Mutating a minibinder against a Kp4 domain-containing protein

The target was a killer toxin Kp4 domain-containing protein from Pleosporineae, or possibly one domain of it: MKPTNLLLASLVTIGVSADWCKDRWVYCGRSLLNKGNYLEDIRHALQKAGESGDDAHVTDSLFYCNGRKDINGIDFIKFCGRSECRNRGILRDDNCDD

The starting design was a 64-residue minibinder: NQLREFEARSAQIVQQVGQATEQQREENHQFIPRWLAGNIDTPEGRRAFRRFRRGMRAAEAAAQ

Computed backbone of the complex, before any changes:
Amino acid sequence: MKPTNLLLASLVTIGVSADWCKDRWVYCGRSLLNKGNYLEDIRHALQKAGESGDDAHVTDSLFYCNGRKDINGIDFIKFCGRSECRNRGILRDDNCDD
Amino acid sequence: NQLREFEARSAQIVQQVGQATEQQREENHQFIPRWLAGNIDTPEGRRAFRRFRRGMRAAEAAAQ
């Protein structure tokens, strides 16, 4: 379970998902941010790939959940374009807008 | 052709579960996202990826 940075212990359970990404699944960056504290992991993956770390790349790139449980647990796939990465729900991999 | 190549490589990765060297595991981790970049947006690519995922799950369960 990916740890979530929480400022108030008494509110730790409100609106926060602590689930790790599913092994061998594909997520938009926004989907990962909804699941947990993935911002640093996303920026790390973008940097490793030589991609921009701007807000659009953070939210609208696709990432592969590779099974590792550290900062290297997601790998950059591609940038979909600003606002073009689509969350497809829990039963499908995310993808770029068709 | 690229899909046929992925099917062959992914079957090989599945067969290596439990016996892959660290170098092989690293090579596999680099291969999958690169292939996905070119193929995740097609129905055929998504089907091949789902088959790979199912194969890995089954192989990992058998290795436990």
């Amino acid at each position: 379970m990916k740890p979530t940075n929480l400022l108030l212990a008494s509110l730790v359970t409100i609106g926060v998902s602590a689930d790790w990404c599913k092994d061998r699944w594909v997520y938009c960056g926004r989907s990962l941010l909804n699941k947990g504290n993935y911002l640093e992991d996303i920026r790390h993956a973008l940097q490793k790939a030589g991609e921009s770390g701007d807000d659009a790349h953070v939210t609208d790139s696709l990432f592969y959940c590779n099974g590792r449980k550290d900062i290297n647990g997601i790998d950059f796939i591609k940038f979909c374009g600003r606002s073009e990465c689509r969350n497809r729900g829990i039963l499908r991999d995310d993808n770029c807008d068709d | 052709n690229q899909l046929r190549e992925f099917e062959a490589r992914s079957a090989q990765i599945v067969q290596q579960v439990g016996q892959a060297t660290e170098q092989q595991r690293e090579e596999n981790h680099q291969f999958i996202p690169r292939w996905l970049a070119g193929n995740i947006d097609t129905p055929e690519g998504r089907r091949a990826f789902r088959r790979f995922r199912r194969g890995m799950r089954a192989a990992e369960a058998a290795a436990q």

The site lay mainly on the target's strands, where V26, Y64 and I77 offered nonpolar surface alongside R24, W25, D75 and K78. The target's loops added polar groups, including N66, R68, D93 and N95. The binder met this surface with its second helix, its third helix and the loop between them. All structures and binding effects described here were inferred by computation, not observed in experiments. Each trial made one mutation in the running best, which at first was the starting design.

In trial 1, the F49->M variant's predicted engagement with the target faded. F49, on the binder's third helix, had rested against the target's R24, V26, Y64 and D93. Methionine lost V26 and only grazed the other three. Although binder residues I40 and D41 gained contacts nearby, a flexible chain seemed a poor substitute for a broad, flat ring.

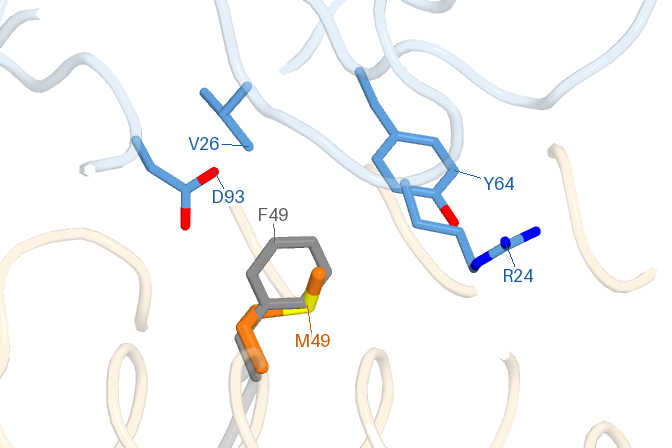
F49->M beside target residues R24, V26, Y64 and D93, with the old side chain gray, the new one orange and the target's residues blue. The close-ups each come from a single predicted structure, whose polar contacts are dashed; the text counts only contacts that most of the models share.

In trial 2, L36->I was predicted to underperform the running best. L36, on the second helix, had lain against the target's Y64 and I77. Isoleucine kept both and added V26, but the binder's D41 lost its hydrogen bond to the backbone of target C96. Branching closer to the main chain may have changed how the helix sat.

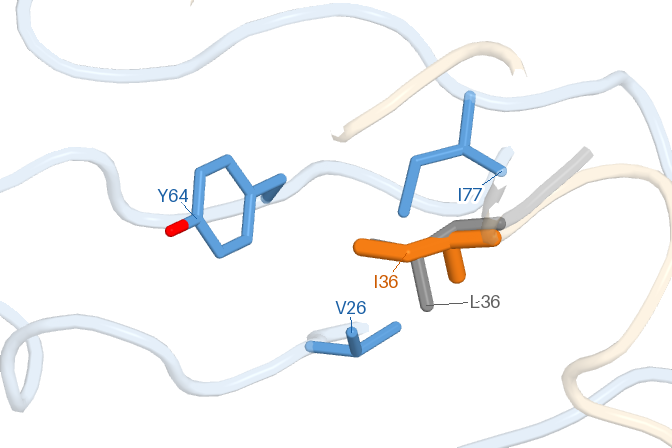
L36->I with the target's V26, Y64 and I77.

Consider E26->W, trial 3. Relative to the running best, predicted affinity was neither appreciably raised nor lowered. The glutamate, on the second helix, had formed a salt bridge with the target's R68, whereas tryptophan found no lasting partner. That bridge apparently contributed little, as is common for charge pairs exposed to water. The mutation was not kept.

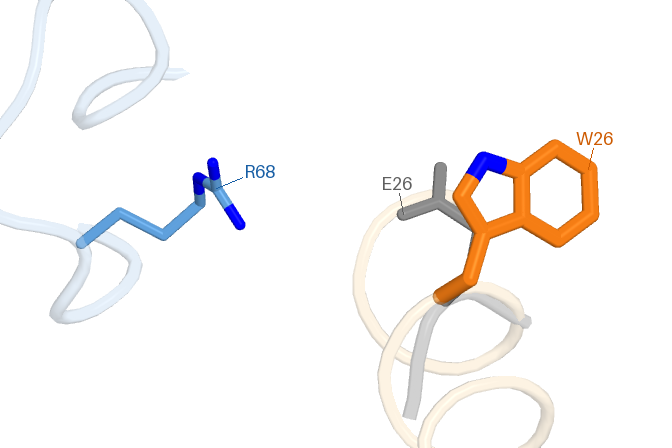
E26->W with the target's R68.

In trial 4, L36->T was predicted to be strongly unfavorable for binding. Leucine had reached both Y64 and I77 on the target, and threonine reached only I77. A short, partly polar side chain probably left this hydrophobic patch poorly covered.

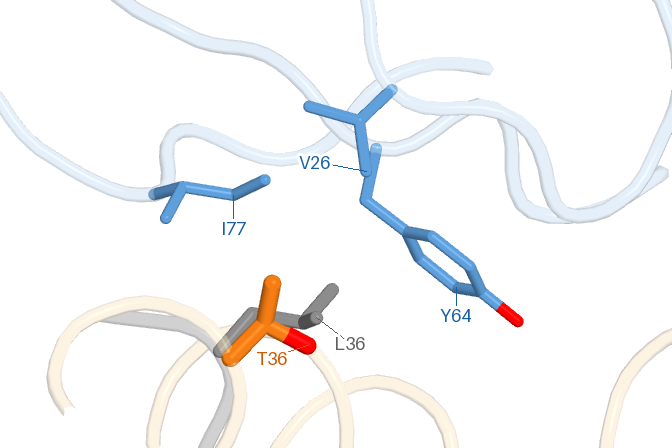
L36->T beside target residues V26, Y64 and I77.

For F49->R, trial 5, the computation gave much weaker binding. Arginine formed a salt bridge with the target's D93 but gave up the ring's packing against R24, V26 and Y64. The binder's I40 picked up V26, while its D41 lost the hydrogen bond to C96. One charge pair apparently could not repay the lost packing, and a positive charge near the target's R24 may have added to the cost.

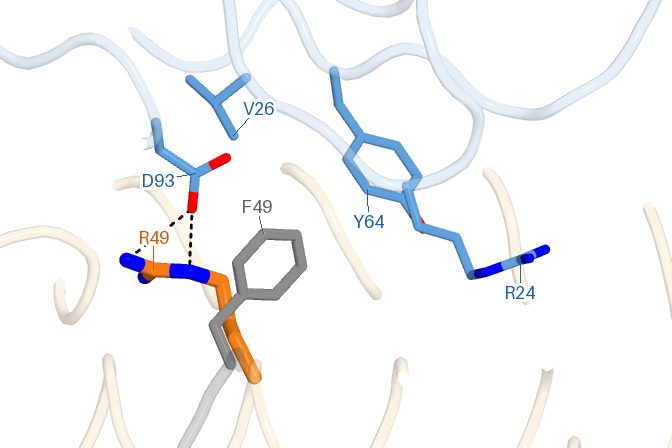
F49->R among the target's R24, V26, Y64 and D93.

In trial 6, it seemed from the prediction that F49->V was very unfavorable to binding. Of the ring's four target partners, valine merely brushed R24 and D93, and the binder's P33 also came away from Y64. New contacts from binder E22 to R68 and from I40 to V26 did not compensate. With methionine also having fallen short, hydrophobicity alone looked insufficient here, and the ring's size and shape probably mattered.

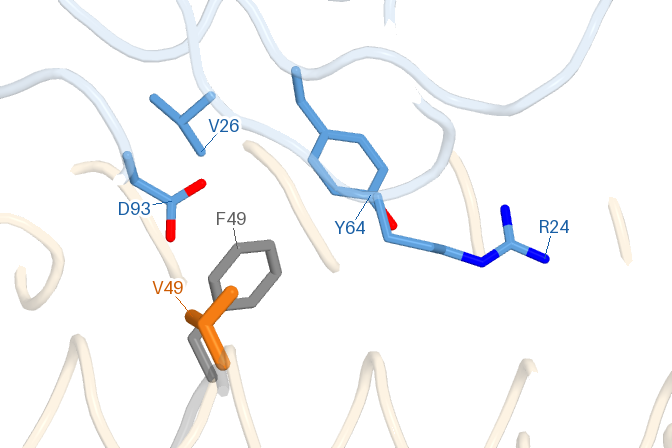
F49->V with target residues R24, V26, Y64 and D93.

In trial 7, the A37->W variant's predicted engagement remained about steady. Alanine, on the second helix, had touched the target's I77. Tryptophan extended to K78 as well, and its backbone accepted a hydrogen bond from that lysine, while binder L36 and I40 both reached V26. The site had room for a large ring, but the added contacts brought no clear benefit, and alanine stayed.

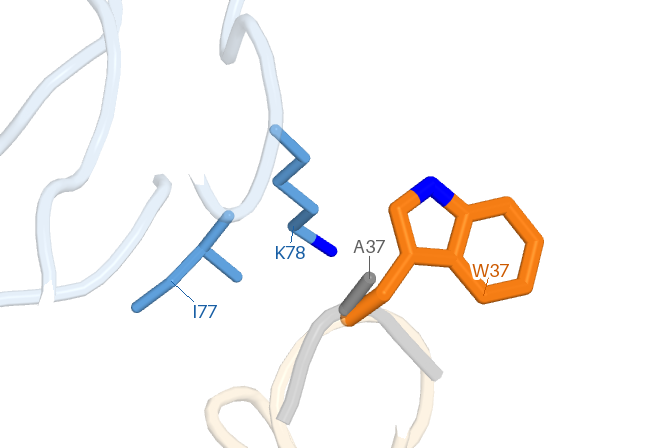
A37->W beside the target's I77 and K78.

Set against the running best, L36->F in trial 8 was predicted to underperform by a wide margin. Phenylalanine kept leucine's partners, Y64 and I77, and added V26. However, the binder's F49 lost the target's V26 and D93, and D41 lost its hydrogen bond to C96. In this design, the ring seemed to gain its place at the expense of other binder residues.

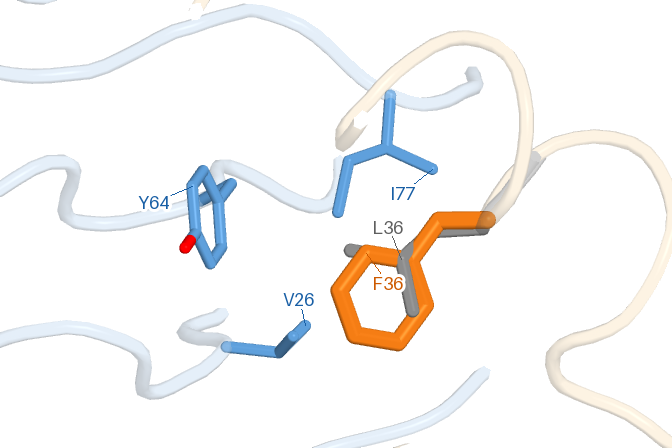
L36->F with the target's V26, Y64 and I77.

Consider D41->N, trial 9. Predicted affinity was raised relative to the running best. The aspartate, in the binder's loop, had formed a salt bridge with the target's K78, touched C96 and hydrogen-bonded to its backbone. Asparagine gave up the bridge, kept the C96 contacts, and both lay against N95 and hydrogen-bonded to it. Elsewhere, binder P33 reached I77, L36 reached V26, and the backbone of A37 bonded to K78. A neutral amide, able to donate and accept hydrogen bonds, plausibly suited this aspartate-rich end of the target better than another negative charge. This variant became the running best.

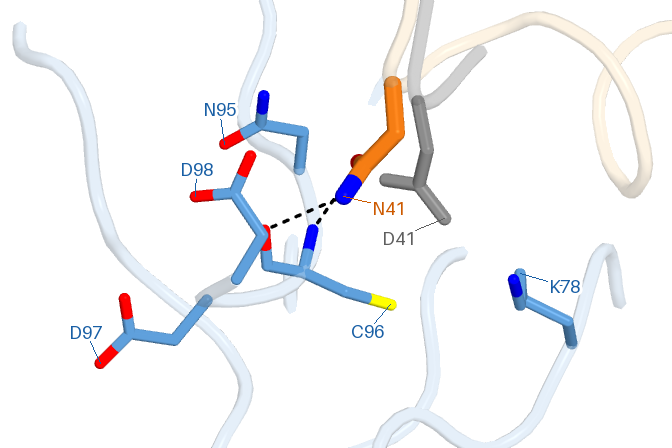
D41->N among target residues K78, N95, C96, D97 and D98.

In trial 10, I32->V was predicted to be roughly neutral for binding. At this second-helix position, both side chains rested on the target's Y64, although binder L36 lost V26 in the variant. Isoleucine's extra carbon seemed dispensable, but the running best was unchanged.

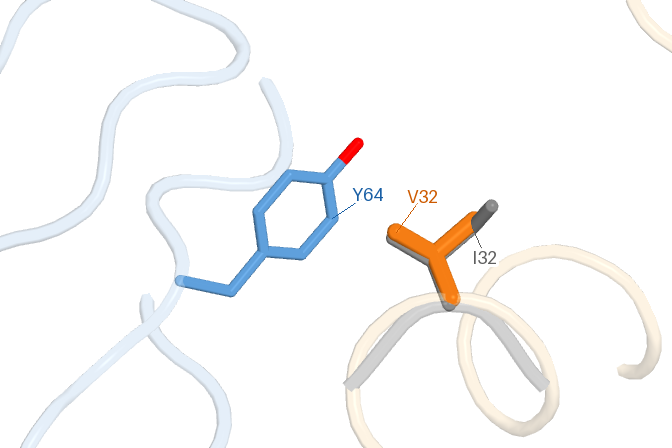
I32->V beside the target's Y64.

For H29->N, trial 11, the computation gave tighter binding. Histidine, on the second helix, had touched the target's N66 and R68 and hydrogen-bonded to R68. Asparagine kept only N66, and the salt bridge from binder E26 to R68 disappeared too. These losses did not explain the gain, though they again suggested that those ties to R68 were expendable. The mutation joined D41->N in the running best.

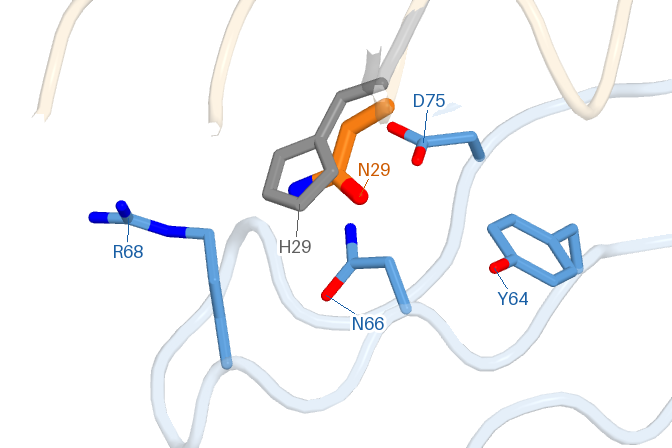
H29->N with target residues Y64, N66, R68 and D75.

In trial 12, it seemed that I32->V, now placed in the updated running best, was again inconsequential for predicted binding. Valine preserved the contact with the target's Y64, and nothing else changed. Either branched hydrophobic residue appeared adequate, and isoleucine remained.

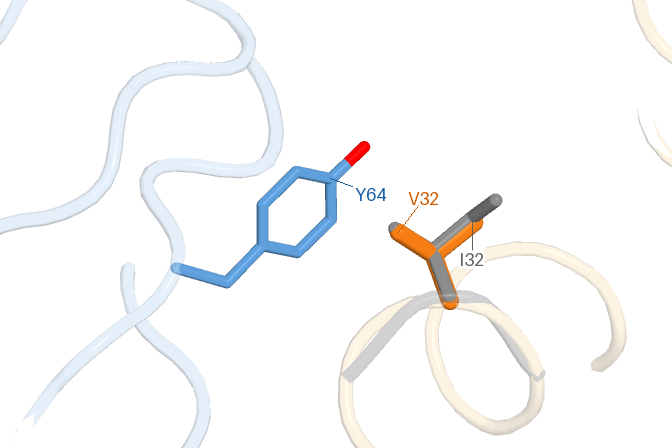
I32->V next to target residue Y64.

In trial 13, the L36->Y variant's predicted engagement remained about steady. Leucine had by now covered the target's V26, Y64 and I77, while tyrosine touched only V26. The binder also lost hydrogen bonds from A37 to K78 and from N41 to C96, along with N41's packing against N95, and gained a salt bridge from E26 to target K48. The contacts did not explain why tyrosine was tolerated when phenylalanine, in an earlier design, had fared so badly. Leucine was retained.

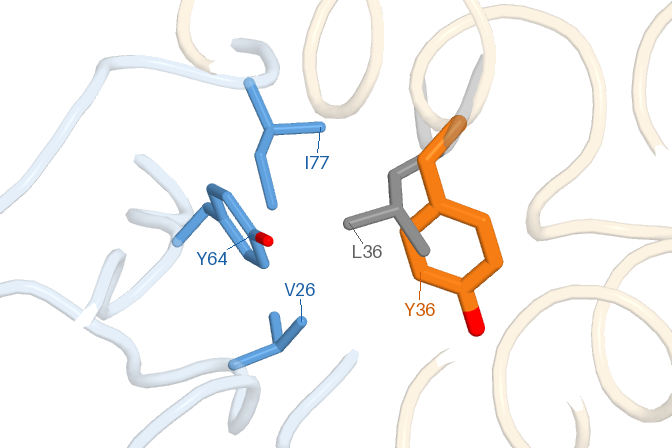
L36->Y beside the target's V26, Y64 and I77.

In trial 14, R53->L was predicted to fall far short of the running best. R53, on the third helix, had lain along the target's R24 and W25, hydrogen-bonded to the backbone of R24 and formed a salt bridge with D93. Leucine kept only the packing against R24, and binder L36, A37 and N41 each lost a contact. Arginine's long stem and charged tip apparently did jobs that a hydrocarbon could not combine.

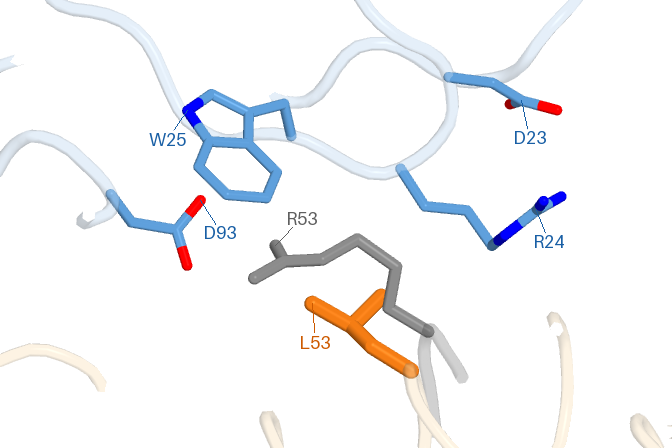
R53->L among target residues D23, R24, W25 and D93.

Consider P33->A, trial 15. Relative to the running best, predicted affinity was raised. Proline, within the second helix, had pressed against the target's Y64, D75 and I77, whereas alanine only skimmed D75, F76 and I77. Binder Q30 gained a hydrogen bond to D75, and E26 paired with K48, though it also came near the like-charged D75. Proline lacks the backbone hydrogen that a helix uses for bonding, so alanine may have let the helix settle more favorably. The mutation was carried forward with D41->N and H29->N.

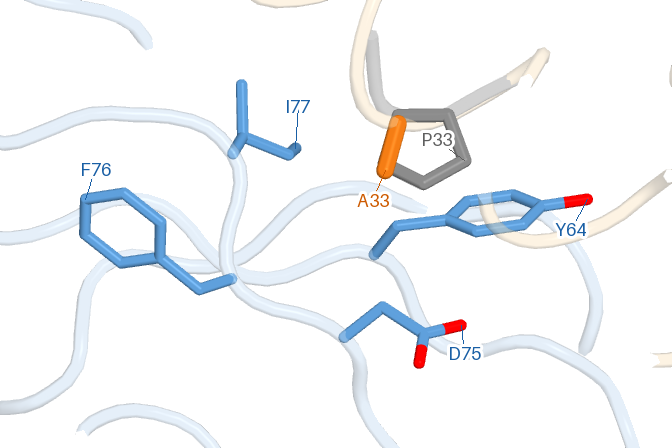
P33->A with the target's Y64, D75, F76 and I77.

In trial 16, R53->V was predicted to be unfavorable for binding. Valine still touched the target's R24, but lost W25, the backbone hydrogen bond and the D93 salt bridge. Binder E60 no longer sat close to the like-charged target D23, yet any relief was apparently too small to offset those losses.

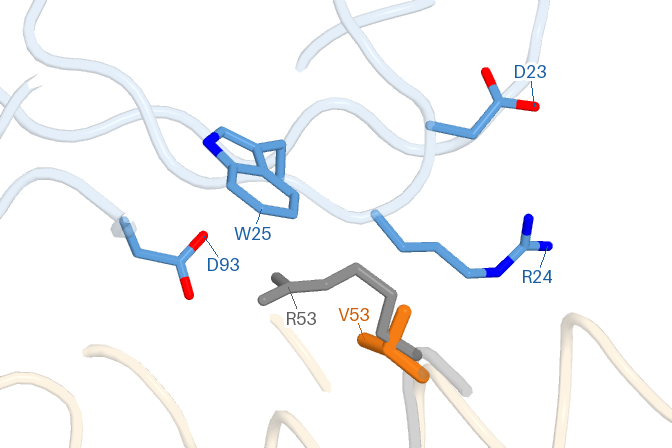
R53->V beside the target's D23, R24, W25 and D93.

For R53->H, trial 17, the computation gave weaker binding. Histidine made only glancing contact with the target's D23, R24 and W25 and formed neither of arginine's polar interactions. The binder's R50 took over the salt bridge to D93, and A37 gained contact with K78. Since the design still suffered, arginine at position 53 probably supplied more than a nearby positive charge.

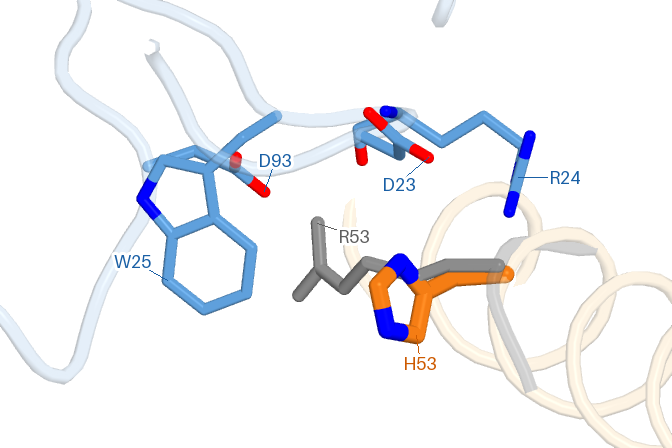
R53->H with target residues D23, R24, W25 and D93.

In trial 18, it seemed from the prediction that I32->K was unfavorable to binding. Lysine touched the target's Y64 just as isoleucine had, so the contacts alone gave no reason. Given that valine was tolerated, a compact nonpolar group may have suited the tyrosine better than a flexible, charged one.

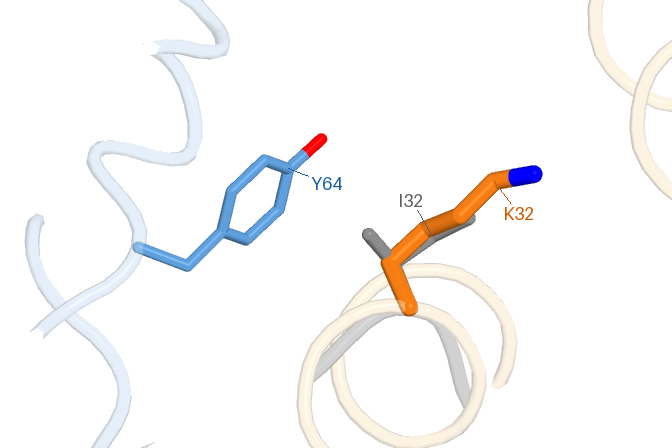
I32->K beside the target's Y64.

In trial 19, the A37->F variant's predicted engagement remained about steady. Phenylalanine kept alanine's contact with target I77 and its backbone hydrogen bond to K78, and added packing against K78, while binder L36 lost V26. As with tryptophan, extra bulk was accommodated without clear reward, and alanine stayed.

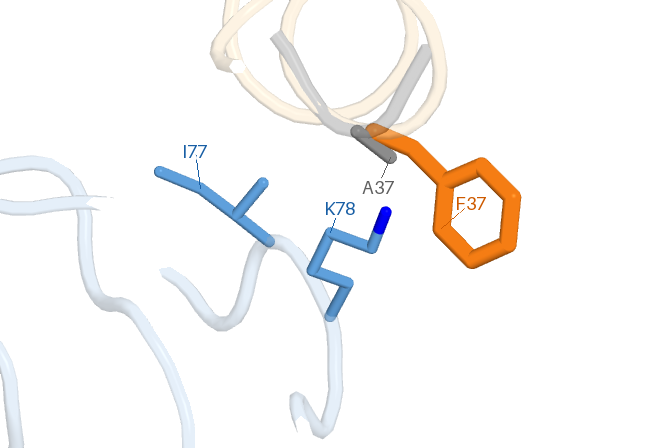
A37->F with the target's I77 and K78.

The overall best design came from trial 15 and carried H29->N, P33->A and D41->N. It was predicted to bind far better than the starting design, and its interface was modelled with confidence. Its sequence was: NQLREFEARSAQIVQQVGQATEQQREENNQFIARWLAGNINTPEGRRAFRRFRRGMRAAEAAAQ

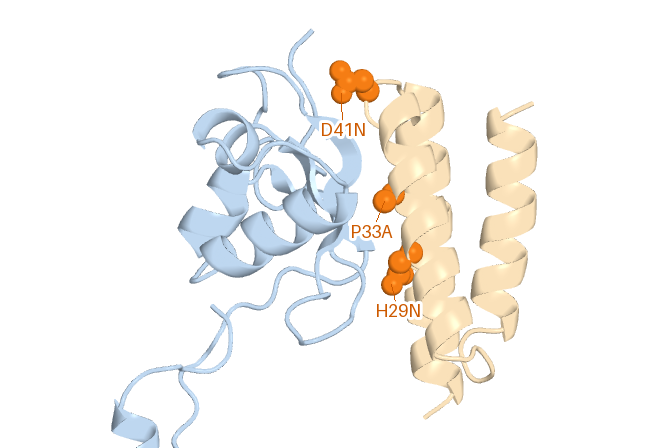
The whole final complex, with the target pale blue, the binder pale orange and the side chains that differ from the start as orange spheres.

For this target, the predictions favored an interface carried by binder positions 49, 53 and 36. Position 49 did best with a phenylalanine ring spanning the target's R24, V26, Y64 and D93. Position 53 did best with arginine, which combined packing against R24 and W25 with a backbone hydrogen bond and a salt bridge to D93. Position 36 favored leucine over the target's V26, Y64 and I77, with tyrosine the only replacement that held level.

Around these, the predictions favored a neutral amide at binder position 41 facing the target's N95 and C96, asparagine at 29 beside N66, alanine over proline at 33, and isoleucine or valine at 32 against Y64. They argued against smaller, flexible or charged substitutes at 49, shorter side chains at 53, isoleucine, threonine or phenylalanine at 36, and lysine at 32. Large rings at 26 and 37 were tolerated but offered no predicted advantage.